# An antibody Fv against a DNA repair methyltransferase

The target is methylated-DNA--[protein]-cysteine S-methyltransferase from Methanosarcinaceae: MSTVRIDLLCQDFVKYISGRKRDFSEYDLDLSHLTEFEQMVLNETREIPYGETITYSELAKRIKKPRASQAVGKVLSKNPYPIVIPCHRVVSKSGLGGFGGGFNPQKLEEKKKLIELEKNYKKDKI

The starting antibody is: VH: QVQLVQSGAEVKKPGASVKVSCKAFGYNFTKYYIHWVRQAPGQGLEWVGWINPKFGLDRYAQKFQGRVTMTRDTSISTAYMELSRLRSDDTAVYYCARIVKRYGLYDVSWGQGTMVTVSS VL: DIQMTQSPSSVSASVGDRVTIACQASQYIRHKLNWYQQRPGKAPQLLIYAADKLRSGVPSRFSGSGSGTDFTLTINSLQPEDFATYYCQQYNSYPFTFGGGTKLEIK

Co-folded model of the target and the binder:
């Protein structure tokens, strides 16, 4: 990532954390060092719209690996670009305990906060 | 120079299927999504869906879910859209388009269109 | 689905005129709006992306403005090649919906 792109990314993070709707799918990411399965999971995760969520099993279905929801969760738990690749938008069906990465109360609370932030976004002003 | 070349016009009866091809030239075919958009005669544009050529993954507009299948053959840099159980209101020009999204940039390269006529 | 309402549906104008075309989204789409030009029998061509950014090679007489839900395409000093149909399209969320089009005709 160039110095200019890092500055723009930091600006977008500040806006995102303040509750403004940002689309990080425009940033180029080099995922070529990951396995084909990992790339499919992460790229498909980038297609989940701001403010929406899907389940691990639905993501597995979208990558045409419908029996791989646990493996999907494992890939997402190791996501190298949090927020830019919005793994927080992938949730368990129950919502009571994490699947694909185990249970961690602090990480689950951070995930809830990001989901709520996106659902309550602030509109951009001119 | 980017170019998308589509297969020729088709005439089909209701209930049949049609498969339109879109051959890509002048860029790395697997790098960008191929989108499909249709336009009924005298009417506006309607998004059908996309295919990720690298992985063969797809997404369709809800109204086409269950009737459309998008595929590709990376060895000949060609994307396909197949629409089944055709109805008269599927009569349209079908376009493929390569969409580039990069930071601060959006671009589109269109195929020439394929007329599909559904009539009894 | 996000509905895109475009107005007017047609407009008659003379070479040299200034024309404005409006596009309204049924939901907030930030600046994720494209404008296309389509000549009869041809594929659409991108003019403007991100509401106000001209595609490379598009004449500066074209401009776009707006954000949120209300957007405008402006063509200053119309040229003979500008008589075509114009479409807006949102790309904020799938399906990427289009406006109904505005046919620009020579007076």
């Amino acid at each position: 990532m160039s110095t200019v792109r890092i500055d723009l990314l930091c600006q977008d993070f500040v806006k995102y954390i303040s509750g403004r709707k940002r689309d990080f799918s425009e940033y180029d990411l080099d995922l070529s060092h990951l396995t084909e399965f990992e790339q499919m999971v992460l790229n498909e995760t980038r297609e989940i719209p701001y403010g929406e969520t899907i389940t691990y099993s639905e993501l597995a279905k979208r990558i045409k690996k419908p029996r791989a929801s646990q493996a999907v969760g494992k890939v997402l738990s190791k996501n190298p670009y949090p927020i830019v690749i919005p793994c927080h938008r992938v949730v368990s069906k129950s919502g009571l305990g994490g699947f694909g990465g185990g249970f961690n109360p602090q990480k689950l609370e951070e995930k809830k906060k990001l989901i709520e932030l996106e659902k309550n976004y602030k509109k951009d002003k001119i | 120079q980017v170019q998308l070349v589509q297969s020729g016009a088709e005439v089909k009866k209701p209930g049949a299927s049609v498969k339109v091809s879109c051959k890509a030239f002048g860029y790395n075919f697997t790098k960008y999504y191929i989108h499909w958009v249709r336009q009924a005669p005298g009417q506006g544009l309607e998004w059908v869906g996309w295919i990720n050529p690298k992985f063969g993954l797809d997404r369709y507009a809800q109204k086409f879910q269950g009737r459309v299948t998008m595929t590709r053959d990376t060895s000949i840099s060609t994307a396909y859209m197949e629409l089944s159980r055709l109805r008269s209101d599927d009569t349209a020009v079908y376009y493929c388009a390569r969409i580039v999204k990069r930071y601060g940039l959006y671009d589109v390269s269109w195929g020439q269109g394929t007329m599909v006529t559904v009539s009894s | 689905d996000i509905q895109m309402t475009q107005s007017p549906s047609s407009v008659s104008a003379s070479v040299g005129d200034r024309v404005t075309i409006a596009c309204q989204a049924s939901q907030y789409i930030r600046h994720k709006l494209n404008w296309y030009q389509q000549r009869p029998g041809k594929a659409p061509q991108l003019l403007i992306y991100a509401a106000d950014k001209l595609r490379s090679g598009v004449p500066s007489r074209f401009s776009g403005s707006g954000s949120g839900t209300d957007f405008t395409l402006t063509i200053n000093s119309l040229q003979p090649e500008d008589f075509a149909t114009y479409y807006c399209q949102q790309y904020n969320s799938y399906p990427f919906t289009f406006g109904g089009g505005t046919k620009l005709e020579i007076k």

The site includes the target's acidic Glu26, Glu44 and Glu47, a helical patch around Met40, and loops bearing Lys21 and Tyr121. Nothing here is measured: all structures and effects on binding are a model's predictions.

Numbering is sequential along each chain, and numbered residues without a heavy-chain or light-chain label belong to the target. Each variant is made from and compared with the parent sequence, the best design so far. Mutations carry forward only where stated.

## CDR-H3 and CDR-L1

What happens with arginine in place of heavy-chain Lys101, which grazes Ser25 and Glu26, and valine in place of light-chain Arg30, which hydrogen-bonds to Lys21's backbone and lies against Arg22?

The predicted gain is large, and both mutations carry forward. The new arginine forms salt bridges with Asp23 and Glu26, while valine makes only faint contact. Better charge pairing and less repulsion from Arg22 may both contribute.

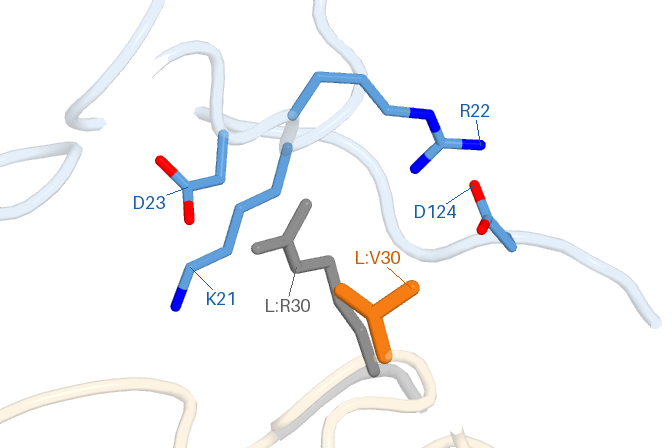
Valine (new, orange) in place of light-chain Arg30 (old, gray), with target Lys21, Arg22 and Asp124 (blue). Here and below, any dashes link polar atoms that lie close in one sampled model; the discussion ignores those that don't recur across predictions.

## CDR-H2 and CDR-L3

Heavy-chain Phe55 rests on Glu36, Gln39 and Met40, heavy-chain Arg59 pairs with Glu44, and light-chain Tyr94 hydrogen-bonds to Glu47. What if arginine, serine and arginine, respectively, take their places?

The variant is a far poorer predicted binder. It docks differently, with the new residues reaching Asp12, Glu26 and Asp28, which suggests that the original contacts help set the orientation.

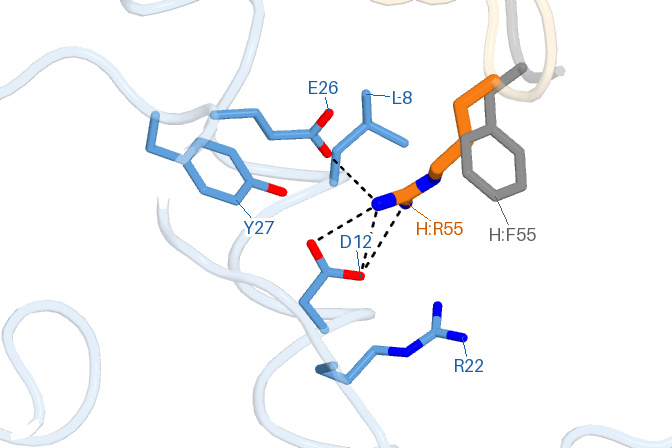
Arginine in place of heavy-chain Phe55, with the old binder laid onto the new pose near target Asp12, Arg22 and Glu26.

How about proline in place of heavy-chain Gly56, whose backbone hydrogen-bonds to Lys64, with serine in place of heavy-chain Arg59 and glutamine in place of light-chain Tyr94, the partners of Glu44 and Glu47?

A large predicted loss follows. The model cannot place the antibody reliably, so contacts offer no explanation, although proline may distort the loop.

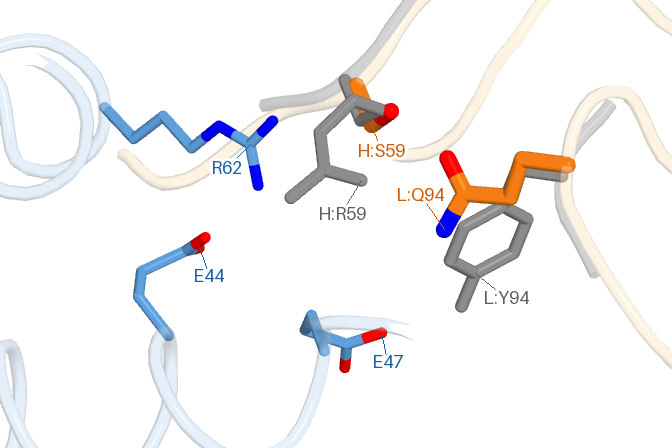
Serine in place of heavy-chain Arg59 and glutamine in place of light-chain Tyr94, laid onto the earlier pose near target Glu44, Glu47 and Arg62.

## The target's loops

Light-chain Tyr28 lies against Lys21, Tyr121 and Lys123 and hydrogen-bonds to Asp124's backbone. What does methionine do there, alongside glutamine in place of light-chain Val30, which skims Lys21?

Together they give a predicted loss. Glutamine bonds to Lys21's backbone, but methionine hardly reaches the target, so the lost tyrosine contacts probably outweigh the new bond.

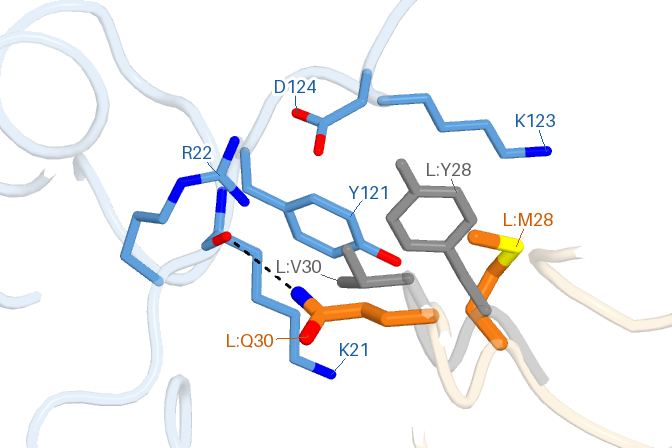
Methionine and glutamine in place of light-chain Tyr28 and Val30, near target Lys21, Tyr121 and Asp124.

Heavy-chain Tyr103 touches Leu8, Asp12, Glu26 and Tyr27, while heavy-chain Tyr106 has no stable partner. What comes of arginine in place of each?

Predicted binding is about the same. The arginines pair with Asp12 and Glu26, but heavy-chain Arg101 and light-chain Lys32 trade Glu26 for other partners, so salt bridges seem largely redistributed.

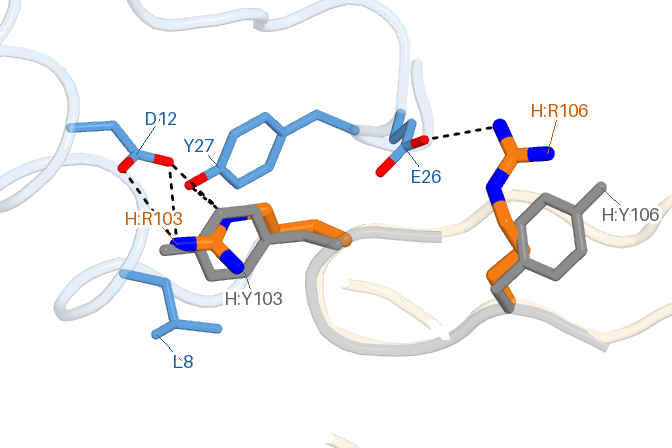
Arginines in place of heavy-chain Tyr103 and Tyr106, near target Asp12 and Glu26.

What if those two mutations come with serine in place of light-chain Asn92, which brushes Lys21?

This is a better predicted binder, and all three mutations carry forward. The arginines pair as before, serine lightly touches Lys21 and Pro49, and light-chain Ser93 settles against Pro49. Only the serine distinguishes this variant from the previous one; perhaps its smaller size lets the loop approach.

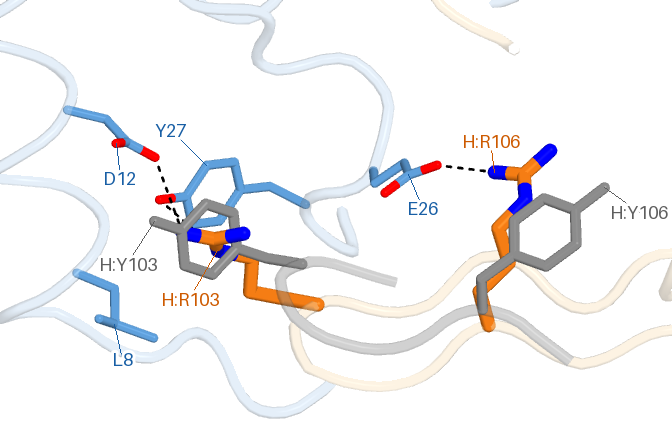
Arginines in place of heavy-chain Tyr103 and Tyr106, with target Leu8, Asp12, Glu26 and Tyr27.

## Around Glu47 and Lys21

Heavy-chain Tyr33 hydrogen-bonds to Glu47, heavy-chain Phe55 covers the Met40 patch, and heavy-chain Arg101 now pairs with Glu47. How do isoleucine, glycine and tyrosine, respectively, fare in their places?

The predicted loss is large, and no reliable docking emerges. Removing two partners of Glu47 and an aromatic contact together may leave too little anchorage.

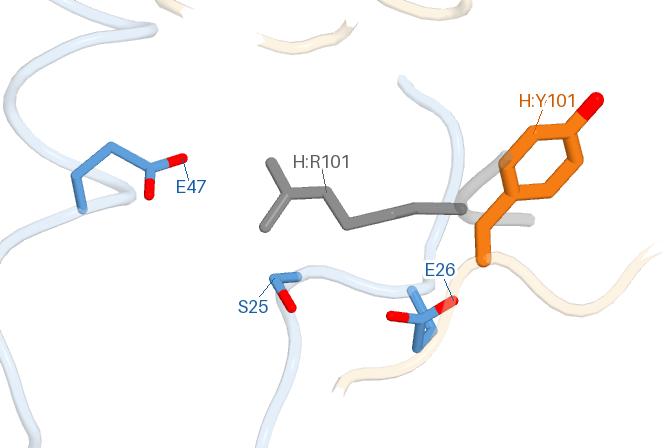
Tyrosine in place of heavy-chain Arg101, near target Ser25, Glu26 and Glu47.

What about asparagine in place of heavy-chain Tyr33, on Glu47, and tryptophan in place of light-chain Tyr28, which spans Lys21, Tyr121, Lys123 and Asp124?

They make a much poorer predicted binder. Asparagine loses Glu47, while tryptophan keeps Tyr121 and Lys123 but drops the Asp124 hydrogen bonds. Either mutation could be responsible.

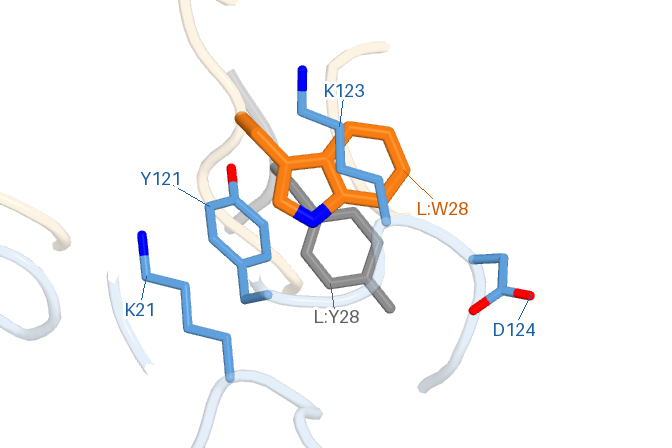
Tryptophan in place of light-chain Tyr28, near target Tyr121, Lys123 and Asp124.

What follows from asparagine in place of that same light-chain Tyr28, tyrosine in place of light-chain Val30, on Lys21, and valine in place of light-chain Ser93, on Pro49?

The result is a large predicted loss. The new tyrosine reaches Lys21 and Tyr121, but asparagine only grazes Tyr121 and valine loses Pro49. A ring farther along the loop apparently cannot compensate.

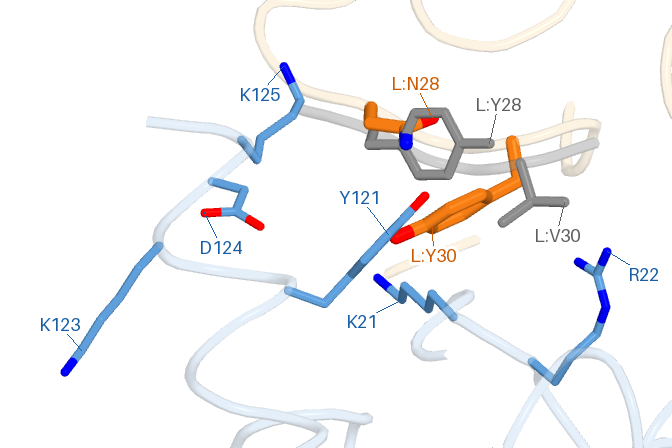
Asparagine and tyrosine in place of light-chain Tyr28 and Val30, near target Lys21 and Tyr121.

Heavy-chain Arg59 pairs with Glu44 but also lies against the positive Arg62. How does histidine fare there, with leucine in place of light-chain Val30, on Lys21?

The variant is a poorer predicted binder. Both new side chains make only glancing contacts, and losing the salt bridge may cost more than easing repulsion saves.

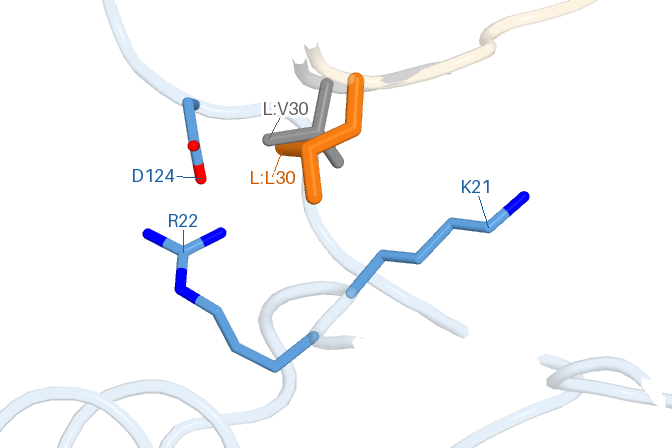
Leucine in place of light-chain Val30, near target Lys21, Arg22 and Asp124.

## The third and first CDRs

Heavy-chain Arg103 contacts Leu8, Asp12, Glu26 and Tyr27, heavy-chain Arg106 pairs with Glu26, and light-chain Tyr94 bonds to Glu47. What if glycine, serine and glutamine, respectively, replace them?

Predicted binding hardly changes. Glycine keeps the backbone hydrogen bond to Glu26, serine has no lasting contact, and glutamine still bonds to Glu47. The two arginine side chains therefore appear dispensable.

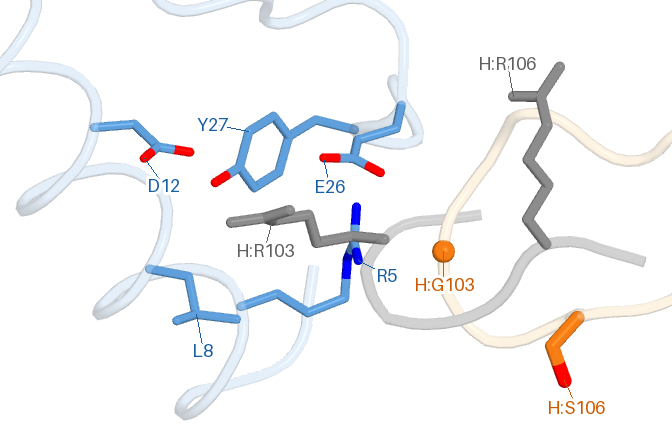
Glycine and serine in place of heavy-chain Arg103 and Arg106, near target Asp12, Glu26 and Tyr27.

What is the effect of histidine in place of heavy-chain Tyr32 and aspartate in place of light-chain His31, where neither old residue steadily touches the target?

There is a predicted gain, and both mutations join the parent sequence. Neither new residue makes stable contact, though heavy-chain Arg102 now rests on Asp28. The contacts do not clearly explain this result.

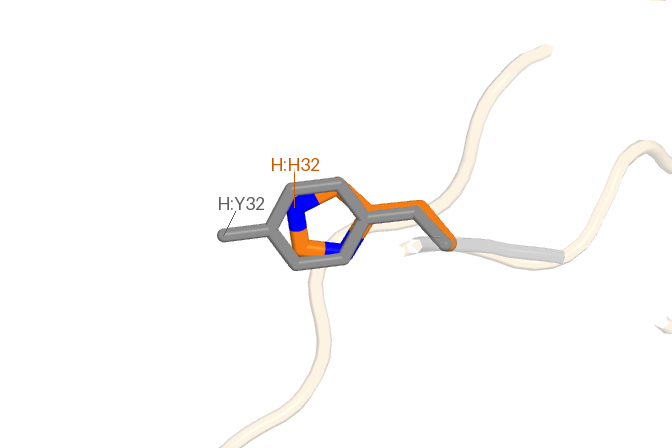
Histidine in place of heavy-chain Tyr32, with no target residue close enough to draw.

## The helical face and its flanks

What happens with isoleucine in place of heavy-chain Phe55, on Glu36, Gln39 and Met40, and lysine in place of light-chain Tyr94, bonded to Glu47?

A large predicted loss results. Lysine pairs with Glu47, but isoleucine retains only Met40, and heavy-chain Lys54 loses its hydrogen bond to Gln39. Reduced coverage of the helix is a plausible cause.

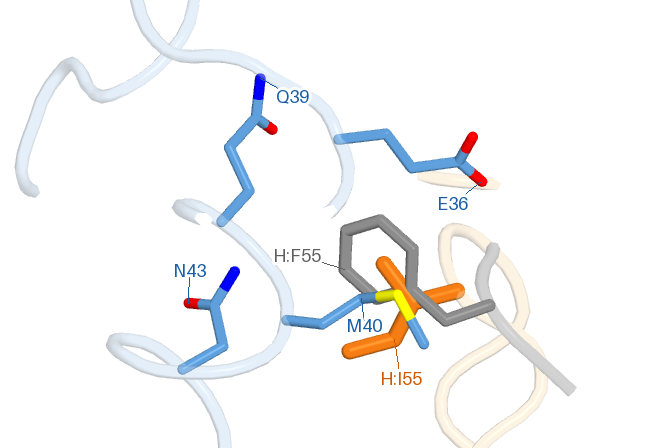
Isoleucine in place of heavy-chain Phe55, near target Glu36, Gln39 and Met40.

How about tyrosine in place of heavy-chain Phe55, on that same patch, with aspartate in place of light-chain Val30, on Lys21?

This is a far poorer predicted binder. Tyrosine keeps the packing, adds Asn43 and bonds to Gln39, but heavy-chain Lys54 loses Gln39 and aspartate scarcely meets Lys21. The displaced bond or the weaker light-chain packing may matter.

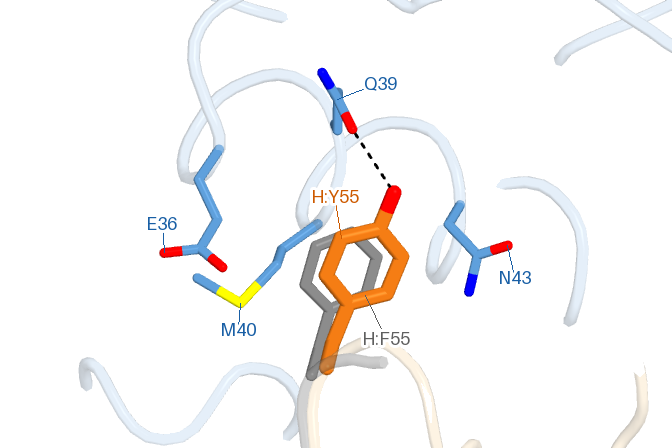
Tyrosine in place of heavy-chain Phe55, near target Gln39, Met40 and Asn43.

Heavy-chain Leu57 nestles among Met40, Glu44, Ile63 and Lys64, heavy-chain Arg102 touches Asp28, and light-chain Tyr28 bonds to Asp124. What do asparagine, lysine and phenylalanine, respectively, do in their places?

They bring a large predicted loss. Asparagine trades packing for a hydrogen bond to Glu44, lysine makes faint contact, and phenylalanine loses Asp124. Giving up leucine's hydrophobic fit may be especially costly.

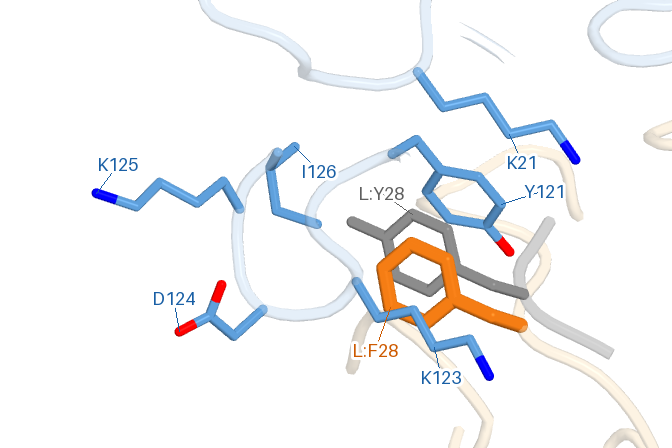
Phenylalanine in place of light-chain Tyr28, near target Tyr121, Lys123 and Asp124.

What about glutamine in place of heavy-chain Leu57, against Met40 and Ile63, and aspartate in place of heavy-chain Arg101, paired with Glu47?

The predicted loss is again large, and the binding arrangement is uncertain. A polar group on the hydrophobic patch and an acid facing Glu47 could each be unfavorable.

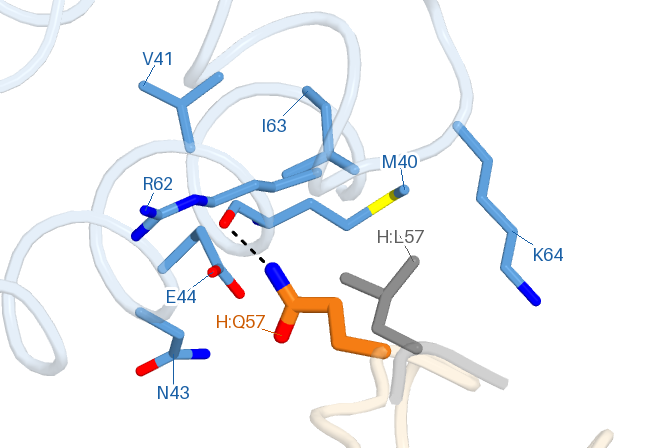
Glutamine in place of heavy-chain Leu57, near target Met40, Glu44 and Ile63.

Heavy-chain Trp50 lies on Glu47, heavy-chain Arg103 pairs with Asp12, and light-chain Tyr28 bonds to Asp124. What if valine, lysine and phenylalanine, respectively, take their places?

Predicted binding stays roughly level. Valine loses contact, lysine keeps the backbone bond to Glu26 and adds a salt bridge there, and phenylalanine touches Lys21, Tyr121 and Ile126. New contacts may offset the lost ones.

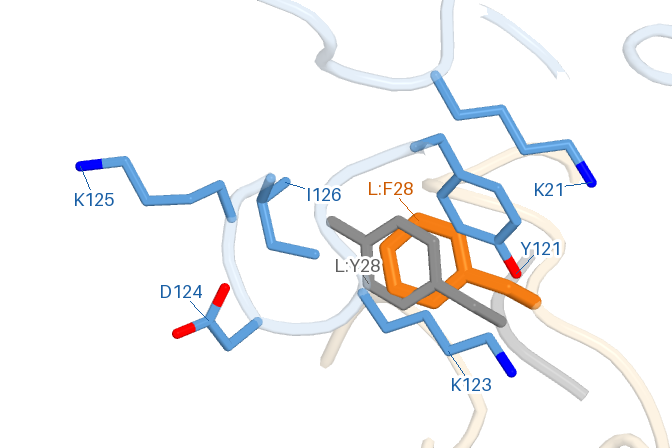
Phenylalanine in place of light-chain Tyr28, near target Lys21, Tyr121 and Ile126.

## The whole interface

The best design, a far better predicted binder than the start, carries heavy-chain His32, Arg101, Arg103 and Arg106 with light-chain Val30, Asp31 and Ser92: VH: QVQLVQSGAEVKKPGASVKVSCKAFGYNFTKHYIHWVRQAPGQGLEWVGWINPKFGLDRYAQKFQGRVTMTRDTSISTAYMELSRLRSDDTAVYYCARIVRRRGLRDVSWGQGTMVTVSS VL: DIQMTQSPSSVSASVGDRVTIACQASQYIVDKLNWYQQRPGKAPQLLIYAADKLRSGVPSRFSGSGSGTDFTLTINSLQPEDFATYYCQQYSSYPFTFGGGTKLEIK

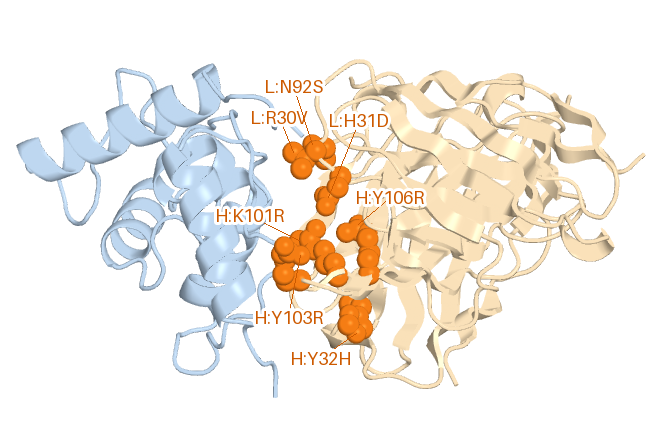
The final complex, with the target pale blue, the binder pale orange and side chains that differ from the start as orange spheres.

Because mutations come in groups, lessons about single positions are tentative. On the Met40 patch, the predictions favor hydrophobic heavy-chain Phe55 and Leu57. For Glu44 and Glu47, they favor positive or hydrogen-bonding partners: heavy-chain Arg59, Arg101 and Tyr33. Near Lys21 and Tyr121, they favor tyrosine or phenylalanine at light-chain position 28, with the small, uncharged light-chain Val30 and Ser92.

Heavy-chain positions 50, 103 and 106 look more tolerant, with position 103 holding Glu26 through its backbone. The predictions argue against polar residues at heavy-chain position 57, losing the ring at heavy-chain positions 33 or 55 or light-chain position 28, and removing the arginines that pair with target Glu44 and Glu47.